# Binding along an exposed strand

How does a small protein hold on to the edge of a strand? Backbone hydrogen bonds can align the partners, but they compete with water and offer little specificity, so side chains must supply the fit. That was the problem posed by our target, a pyridoxamine 5'-phosphate oxidase N-terminal domain-containing protein from Oxalobacter. All the structures and outcomes here were computed, and none was measured.

The target sequence: MKKAFHFLEGHEDMAFATCDREHHPKVRVLQLMKTEGHTLYFAVSPLSETYAQLQDNDRAEALAWEGDVSVRVAGKVHFDVPDETCREIYQNSQLLQRLYTHYKELAYLRFVAEKLDYYDLSVNPPVQDVYAFDKEDLPIAPDPSELEHRK

The 70-residue starting minibinder: MKKLKLKLEISSIDIGKNYSRYTVVSKVISGKNEGKSLGIAKLIPNKYSKKEVLKIIEEEAQENMKEYLQ

Structure prediction before any mutation:
Amino acid sequence: MKKAFHFLEGHEDMAFATCDREHHPKVRVLQLMKTEGHTLYFAVSPLSETYAQLQDNDRAEALAWEGDVSVRVAGKVHFDVPDETCREIYQNSQLLQRLYTHYKELAYLRFVAEKLDYYDLSVNPPVQDVYAFDKEDLPIAPDPSELEHRK
Amino acid sequence: MKKLKLKLEISSIDIGKNYSRYTVVSKVISGKNEGKSLGIAKLIPNKYSKKEVLKIIEEEAQENMKEYLQ
């Protein structure tokens, strides 16, 4: 799983998916601020649609990809980042400093991974590594024979 | 890190044409991290023998659990 987190650190602009109250999927780009273990850190405006949706439903998915390689993370969001870490994230981000004049203008979140998928479709056989953290079962991934029958 | 004491269980095998997906759950059975678990699913080419598959699974479980625990 180290290669998956290494990939994320090189592909920080992630598609970040949430769900609204009507159960519609919503997605936008969020920049990954840092990783710690299997926790991903992001910052969002507390005035944003993203923030409101995460207050109503704390489940999200995030995706980064390049070519045939992708990493998908599913888990829960927590708005409990300590103040010292919030300042650190802001100070290390040219993006946030360009958009916001003070670090307290943002809501900082921990995205705690429950499942991580690493795909590499550029090789034969394809790599499809799935990791489930602190769980005794995994969601069923696509049937390998289905991949071979599809084009 | 030293070799962990893990309980390994293959929970499913999805057999494909050229490779099969092995779903494995590992759990630390002793020490300070006792009870920590990690699920892994991996595609393994069908050309490998049962003995080779079990070795791959054990090595993957050790490597990834060590990474999870650090």

In the starting model, the binder's third strand paired with the target at Val130, Ala132 and Asp134, while its helix lay against the target's N-terminus. Each variant carried mutations in the binder and was compared with the reference, the best design up to that point.

## 1. Positions 18, 36, 64 and 70

Asparagine 18 to aspartate, lysine 36 to alanine, asparagine 64 to isoleucine and glutamine 70 to glutamate left the ranking about level. Ala36 gave up a salt bridge to target Asp134. Ile64 still touched target Met1 and Tyr131 but could not hydrogen-bond to the Met1 backbone. The pose shifted, and new backbone bonds from binder Arg21 and Glu60 may have compensated. We kept the starting design.

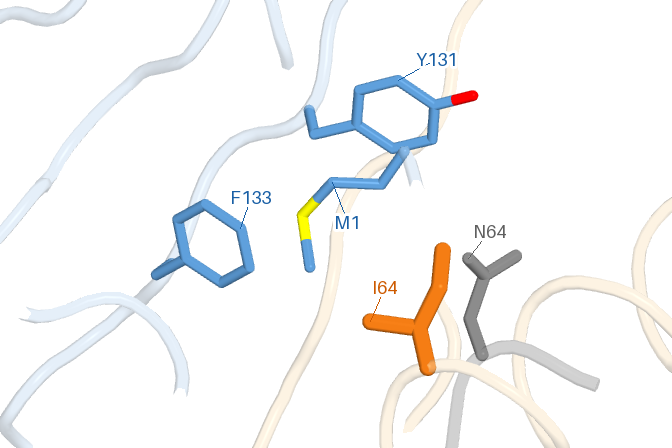
Asparagine 64 to isoleucine near target Met1, Tyr131 and Phe133, with the old side chain gray, the new one orange and target residues blue. Here and below, any dashes link polar atoms that lie close in one sampled model; the text goes by what most predictions agree on, which may be fewer bonds.

## 2. Positions 21 and 67

Arginine 21 to phenylalanine with glutamate 67 to arginine ranked far worse. The model could not place this variant reliably. Arg21 had rested on target Ala141, and Glu67 had bonded to the backbone of target Met1 and Lys2. A positive charge may be unwelcome beside that lysine, though either mutation could be responsible.

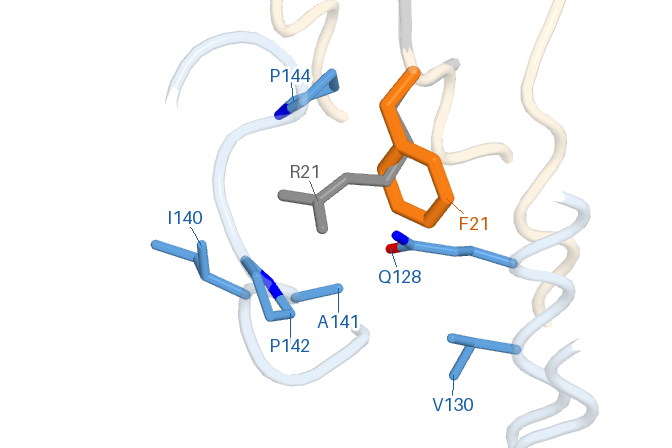
Arginine 21 to phenylalanine, overlaid on the reference pose near target Gln128, Val130 and Ala141.

## 3. Position 38

Leucine 38 to glutamate was predicted to weaken binding greatly. Leu38 had nestled against target Met1 and Phe133, and without it no dependable pose emerged. Stripping water from a carboxylate to set it among nonpolar groups is costly, which probably explains the loss.

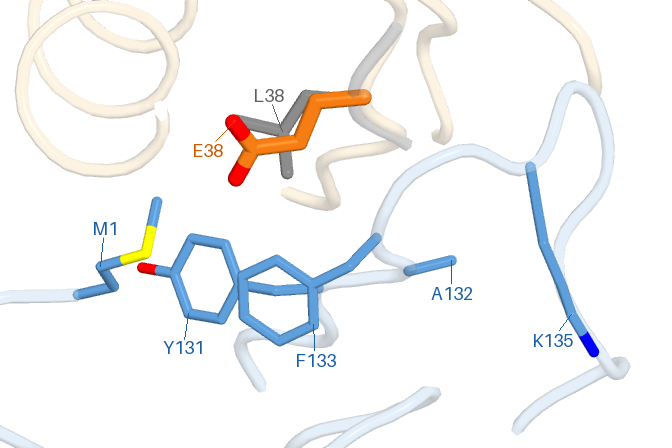
Leucine 38 to glutamate, overlaid on the reference pose near target Met1 and Phe133.

## 4. Positions 37, 38, 40 and 70

Serine 37 to glycine, leucine 38 to alanine, isoleucine 40 to leucine and glutamine 70 to valine underperformed badly in silico. The docking became uncertain. Ser37 had bonded to the backbone of target Asp134 and Lys135, and Ile40 had leaned on target Tyr131. Glycine loosens a strand and alanine covers little surface, so the pairing edge may have suffered twice.

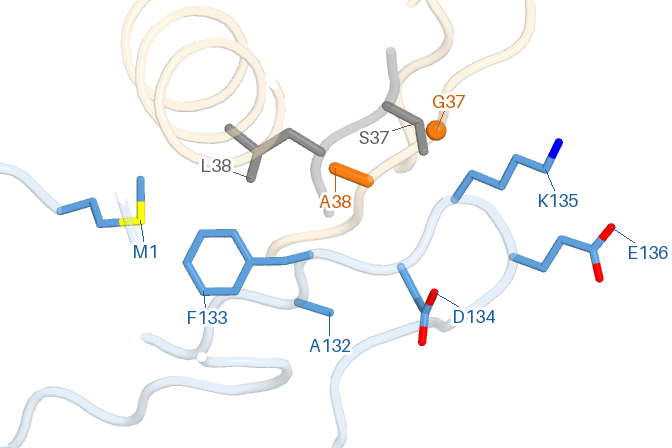
Serine 37 to glycine and leucine 38 to alanine near target Phe133, Asp134 and Lys135.

## 5. Position 18

Asparagine 18 to histidine made no appreciable difference to the ranking. Neither side chain at this loop position held a lasting contact with the target. Binder Arg21 gained a bond to the backbone of target Gln128, but the reference stayed unchanged.

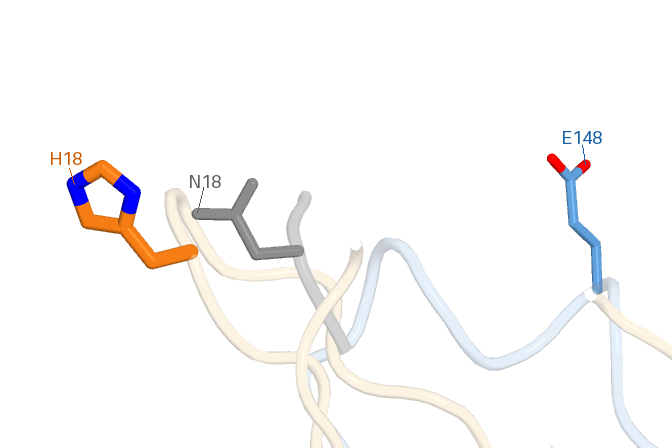
Asparagine 18 to histidine, shown with target Glu148.

## 6. Positions 37 and 68

With serine 37 to aspartate and tyrosine 68 to threonine, the design ranked worse. Its placement was unresolved. Aspartate may have been repelled by target Asp134, while threonine is probably too short to replace Tyr68, which had reached target His38, Phe133 and Asp134.

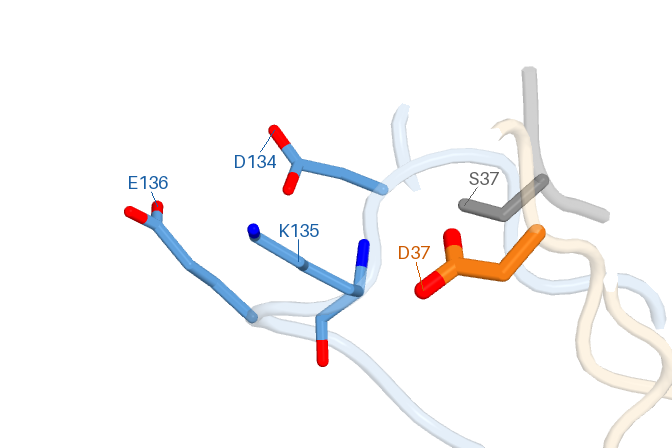
Serine 37 to aspartate near target Asp134, Lys135 and Glu136.

## 7. Positions 40 and 67

Isoleucine 40 to phenylalanine plus glutamate 67 to leucine was inferior by the score. No trustworthy complex was obtained. A larger ring might crowd target Tyr131, and leucine's side chain cannot make glutamate's hydrogen bonds to the target's N-terminal backbone.

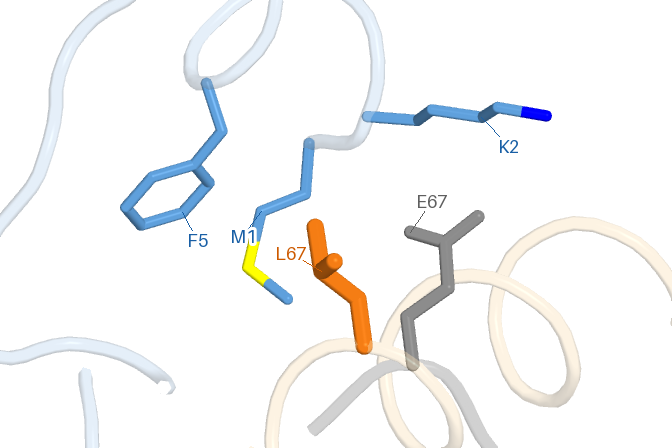
Glutamate 67 to leucine near target Met1, Lys2 and Phe5.

## 8. Positions 38, 39, 64 and 70

Leucine 38 to valine, glycine 39 to alanine, asparagine 64 to alanine and glutamine 70 to glutamate ranked about the same as the reference, which we retained. Val38 and Ala64 both lost target Met1 but kept Phe133 and Tyr131, respectively. Ala39 preserved the backbone pairing with target Ala132 and added contact with Pro139, so gains and losses may have cancelled.

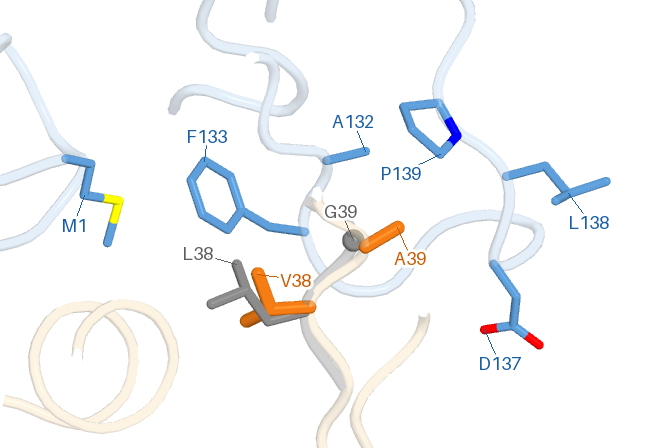
Glycine 39 to alanine and leucine 38 to valine near target Ala132, Phe133 and Pro139.

## 9. Positions 14, 21, 67 and 68

Aspartate 14 to arginine, arginine 21 to methionine, glutamate 67 to leucine and tyrosine 68 to lysine gave what was expected to be a much weaker binder. The model found no convincing arrangement. Asp14 had only grazed target Pro144, so losing the helix's contacts with the target's N-terminus and Phe133 seems a likelier cause, as does losing Arg21.

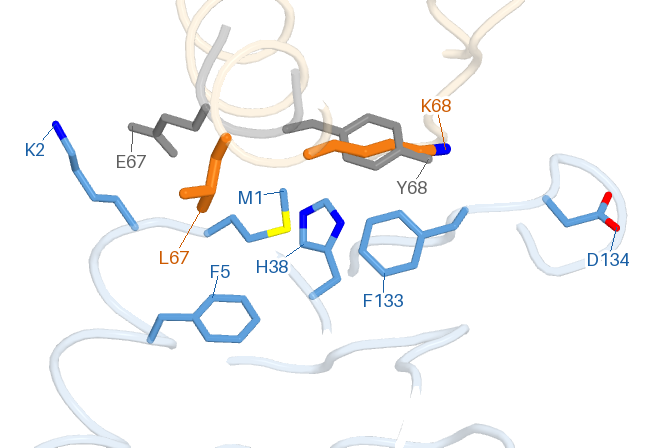
Tyrosine 68 to lysine and glutamate 67 to leucine near target Met1, Lys2, His38 and Phe133.

## 10. Positions 17, 19, 38 and 45

Lysine 17 to arginine, tyrosine 19 to aspartate, leucine 38 to glutamine and proline 45 to phenylalanine were far inferior by the score. The pose was indeterminate. Tyr19 had lain against target Pro125 and Pro126, and Leu38 against Phe133. Making both positions polar plausibly removed hydrophobic support at opposite ends of the interface.

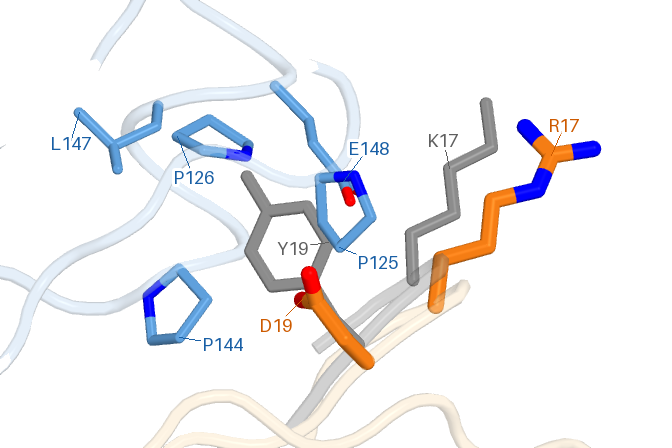
Tyrosine 19 to aspartate and lysine 17 to arginine, overlaid on the reference pose near target Pro125 and Pro126.

## 11. Positions 19 and 41

Tyrosine 19 to aspartate, now with alanine 41 to lysine, ranked much worse. Again the binder could not be docked with confidence. Besides removing the ring beside the target's prolines, this put a long, charged chain where Ala41 had fitted against target Val130, perhaps obstructing their backbone pairing.

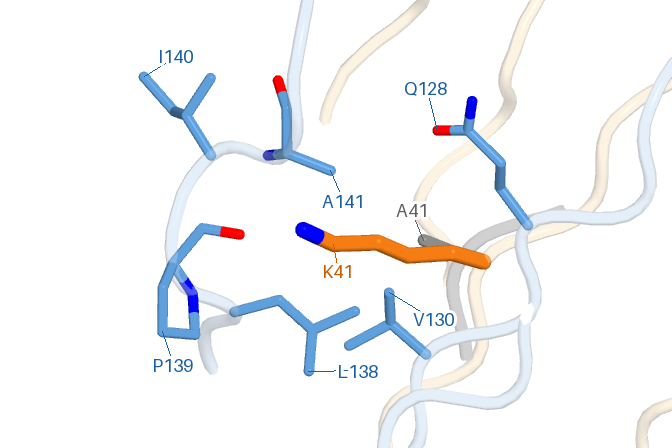
Alanine 41 to lysine, overlaid on the reference pose near target Gln128, Val130 and Ile140.

## 12. Position 43

Leucine 43 to histidine outperformed the reference in silico and replaced it. Leu43 had touched target Gln128, whereas His43 met Pro144. Binder Arg21 gained a bond to the Gln128 backbone, and Ala41 lost its side-chain contact with target Val130. A flat, polar ring may suit this spot; the arginine bond is an incomplete explanation, since variant 5 had it too.

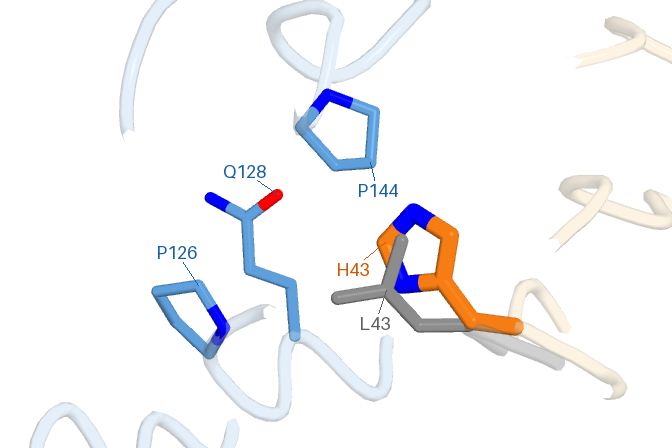
Leucine 43 to histidine near target Pro126, Gln128 and Pro144.

## 13. Positions 40 and 60

Isoleucine 40 to threonine with glutamate 60 to tryptophan underperformed by a wide margin in silico. Ile40 had touched target Tyr131, while Glu60 had no persistent partner on the target. With no reliable pose to inspect, the contacts did not explain the drop.

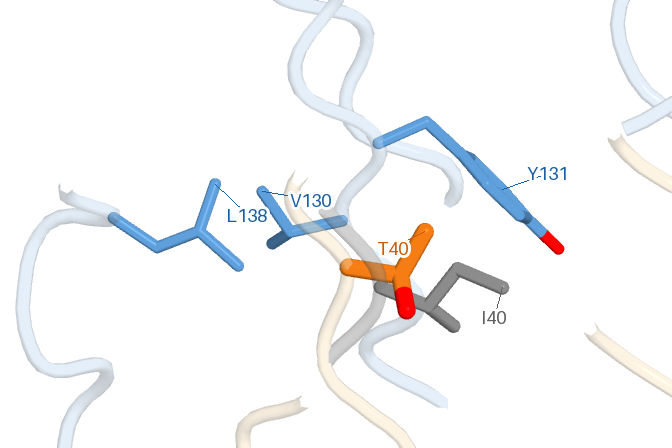
Isoleucine 40 to threonine, overlaid on the reference pose near target Val130 and Tyr131.

## 14. Positions 21, 38, 42 and 67

Arginine 21 to leucine, leucine 38 to isoleucine, lysine 42 to alanine and glutamate 67 to arginine were predicted to weaken binding sharply. The complex was poorly defined. Lys42 had only brushed the target, but replacing Arg21 and Glu67 removed side chains bonded to the backbone of target Gln128 and Lys2. Isoleucine may also have fitted differently against target Phe133.

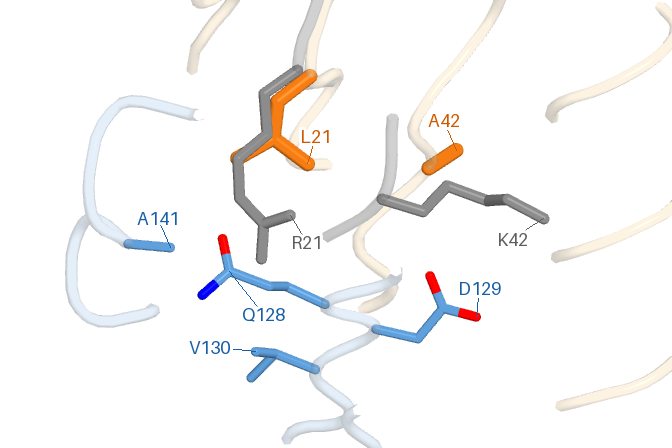
Arginine 21 to leucine and lysine 42 to alanine, overlaid on the reference pose near target Gln128 and Asp129.

## 15. Positions 20, 39, 42 and 60

Serine 20 to lysine, glycine 39 to alanine, lysine 42 to threonine and glutamate 60 to tryptophan ranked better, and all four were carried forward. Ala39 kept its pairing with target Ala132 and added contacts with Lys135 and Leu138. Thr42 hydrogen-bonded to target Asp129, Trp60 settled against Tyr131, and Lys20 stayed clear of the target. Elsewhere, binder Ile13 reached target Ile140 and His43 bonded to the Pro126 backbone. Threonine and alanine both suit strands better than glycine does, and the strand may have fitted more snugly, but no single mutation could be credited.

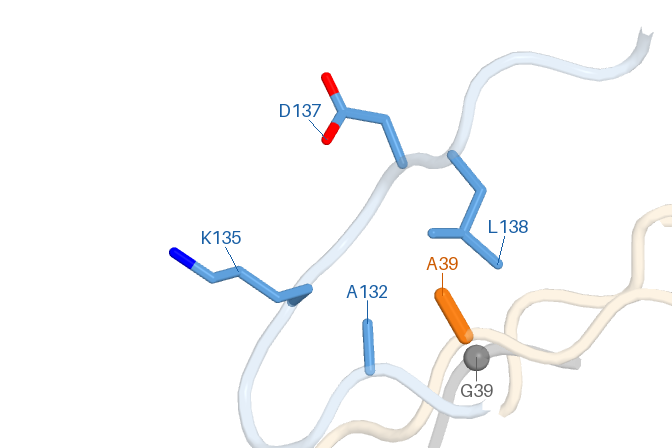
Glycine 39 to alanine near target Ala132, Lys135 and Leu138.

## 16. Positions 18 and 40

Asparagine 18 to aspartate with isoleucine 40 to threonine was superior by the score and became the reference. Asp18 made no stable contact, and Thr40, branched like isoleucine, still rested on target Tyr131. Binder Leu38 now joined it there, while Glu63 took over from Glu67 against target Lys2. Thr40 and Trp60 had ranked far worse together in variant 13, so their effect evidently depended on the surrounding sequence.

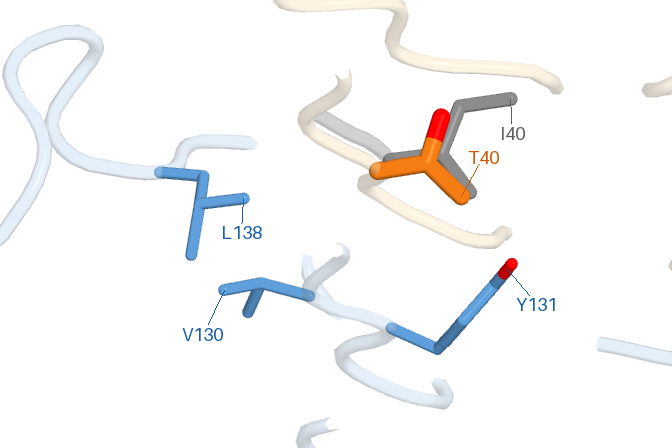
Isoleucine 40 to threonine near target Val130, Tyr131 and Leu138.

## 17. Positions 15 and 63

Isoleucine 15 to threonine and glutamate 63 to glycine yielded what was expected to be a far weaker binder. Its position on the target was uncertain. Ile15 had covered target Pro125, and Glu63 had lain along Lys2. Threonine offers less nonpolar surface, and glycine may also have destabilized the helix.

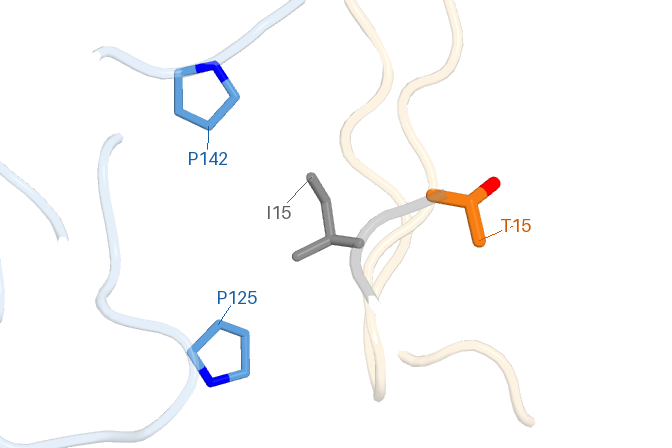
Isoleucine 15 to threonine, overlaid on the reference pose near target Pro125 and Pro142.

## 18. Positions 13 and 63

Isoleucine 13 to valine with glutamate 63 to alanine ranked worse. Val13 lost target Ile140 and only skimmed Ala141, while Ala63 no longer reached target Lys2. Binder Glu67 returned to that lysine, but Ile15 left target Pro125. The shorter side chains apparently loosened the fit.

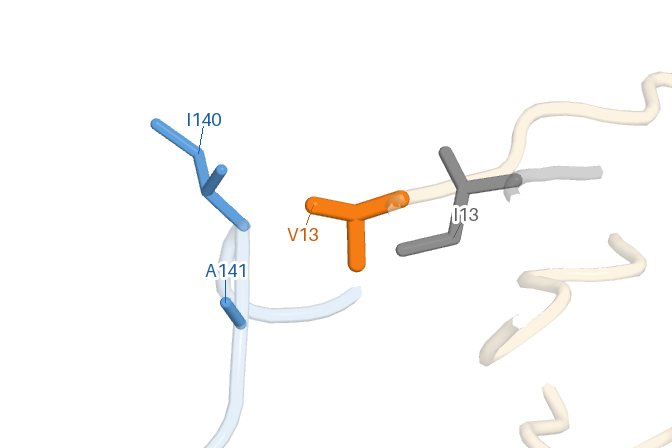
Isoleucine 13 to valine near target Ile140 and Ala141.

## 19. Positions 11 and 38

Serine 11 to histidine with leucine 38 to isoleucine was greatly inferior by the score. His11 gained contact with target Leu138, and Ile38 kept Tyr131 and Phe133. However, the pose shifted: binder Val25 and Lys27 lost target Glu136, and Ile15 lost Pro125. Either the added bulk or the altered branching may have displaced the sheet, and a new salt bridge from binder Lys36 to target Asp134 did not make up for it.

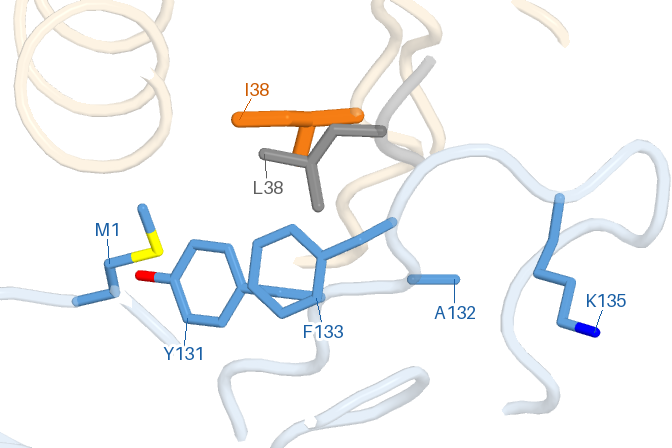
Leucine 38 to isoleucine near target Tyr131 and Phe133.

## What the predictions favor

The best design was variant 16, which ranked far better than the start and had a confidently modelled interface. It carried Asp18, Lys20, Ala39, Thr40, Thr42, His43 and Trp60.

Its sequence: MKKLKLKLEISSIDIGKDYKRYTVVSKVISGKNEGKSLATATHIPNKYSKKEVLKIIEEWAQENMKEYLQ

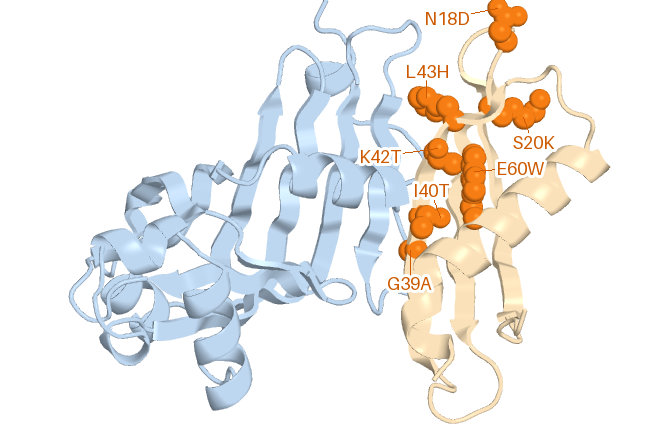
The final complex, with the target pale blue, the binder pale orange and side chains that differ from the start as orange spheres.

The predictions favored a strand paired through binder positions 37, 39 and 41 with target Asp134, Ala132 and Val130, using small side chains at all three. Position 38 did best with leucine against target Tyr131 and Phe133, although valine was tolerated in one combination. Threonines at 40 and 42 suited target Tyr131 and Asp129 in the final context, while His43 and Arg21 bonded to the target backbone at Pro126 and Gln128.

Around that strand, the models favored nonpolar cover from binder Ile13 on target Ile140, and from Ile15 and Tyr19 on Pro125. Binder Lys27 supplied a salt bridge to target Glu136, and the helix offered Glu63 to Lys2 and Glu67 to His38.

The clearest thing to avoid was a negative charge at position 38. Variants that replaced Tyr19, Arg21, Glu63, Glu67 or Tyr68, or put lysine at 41, also ranked worse, though always with other mutations present.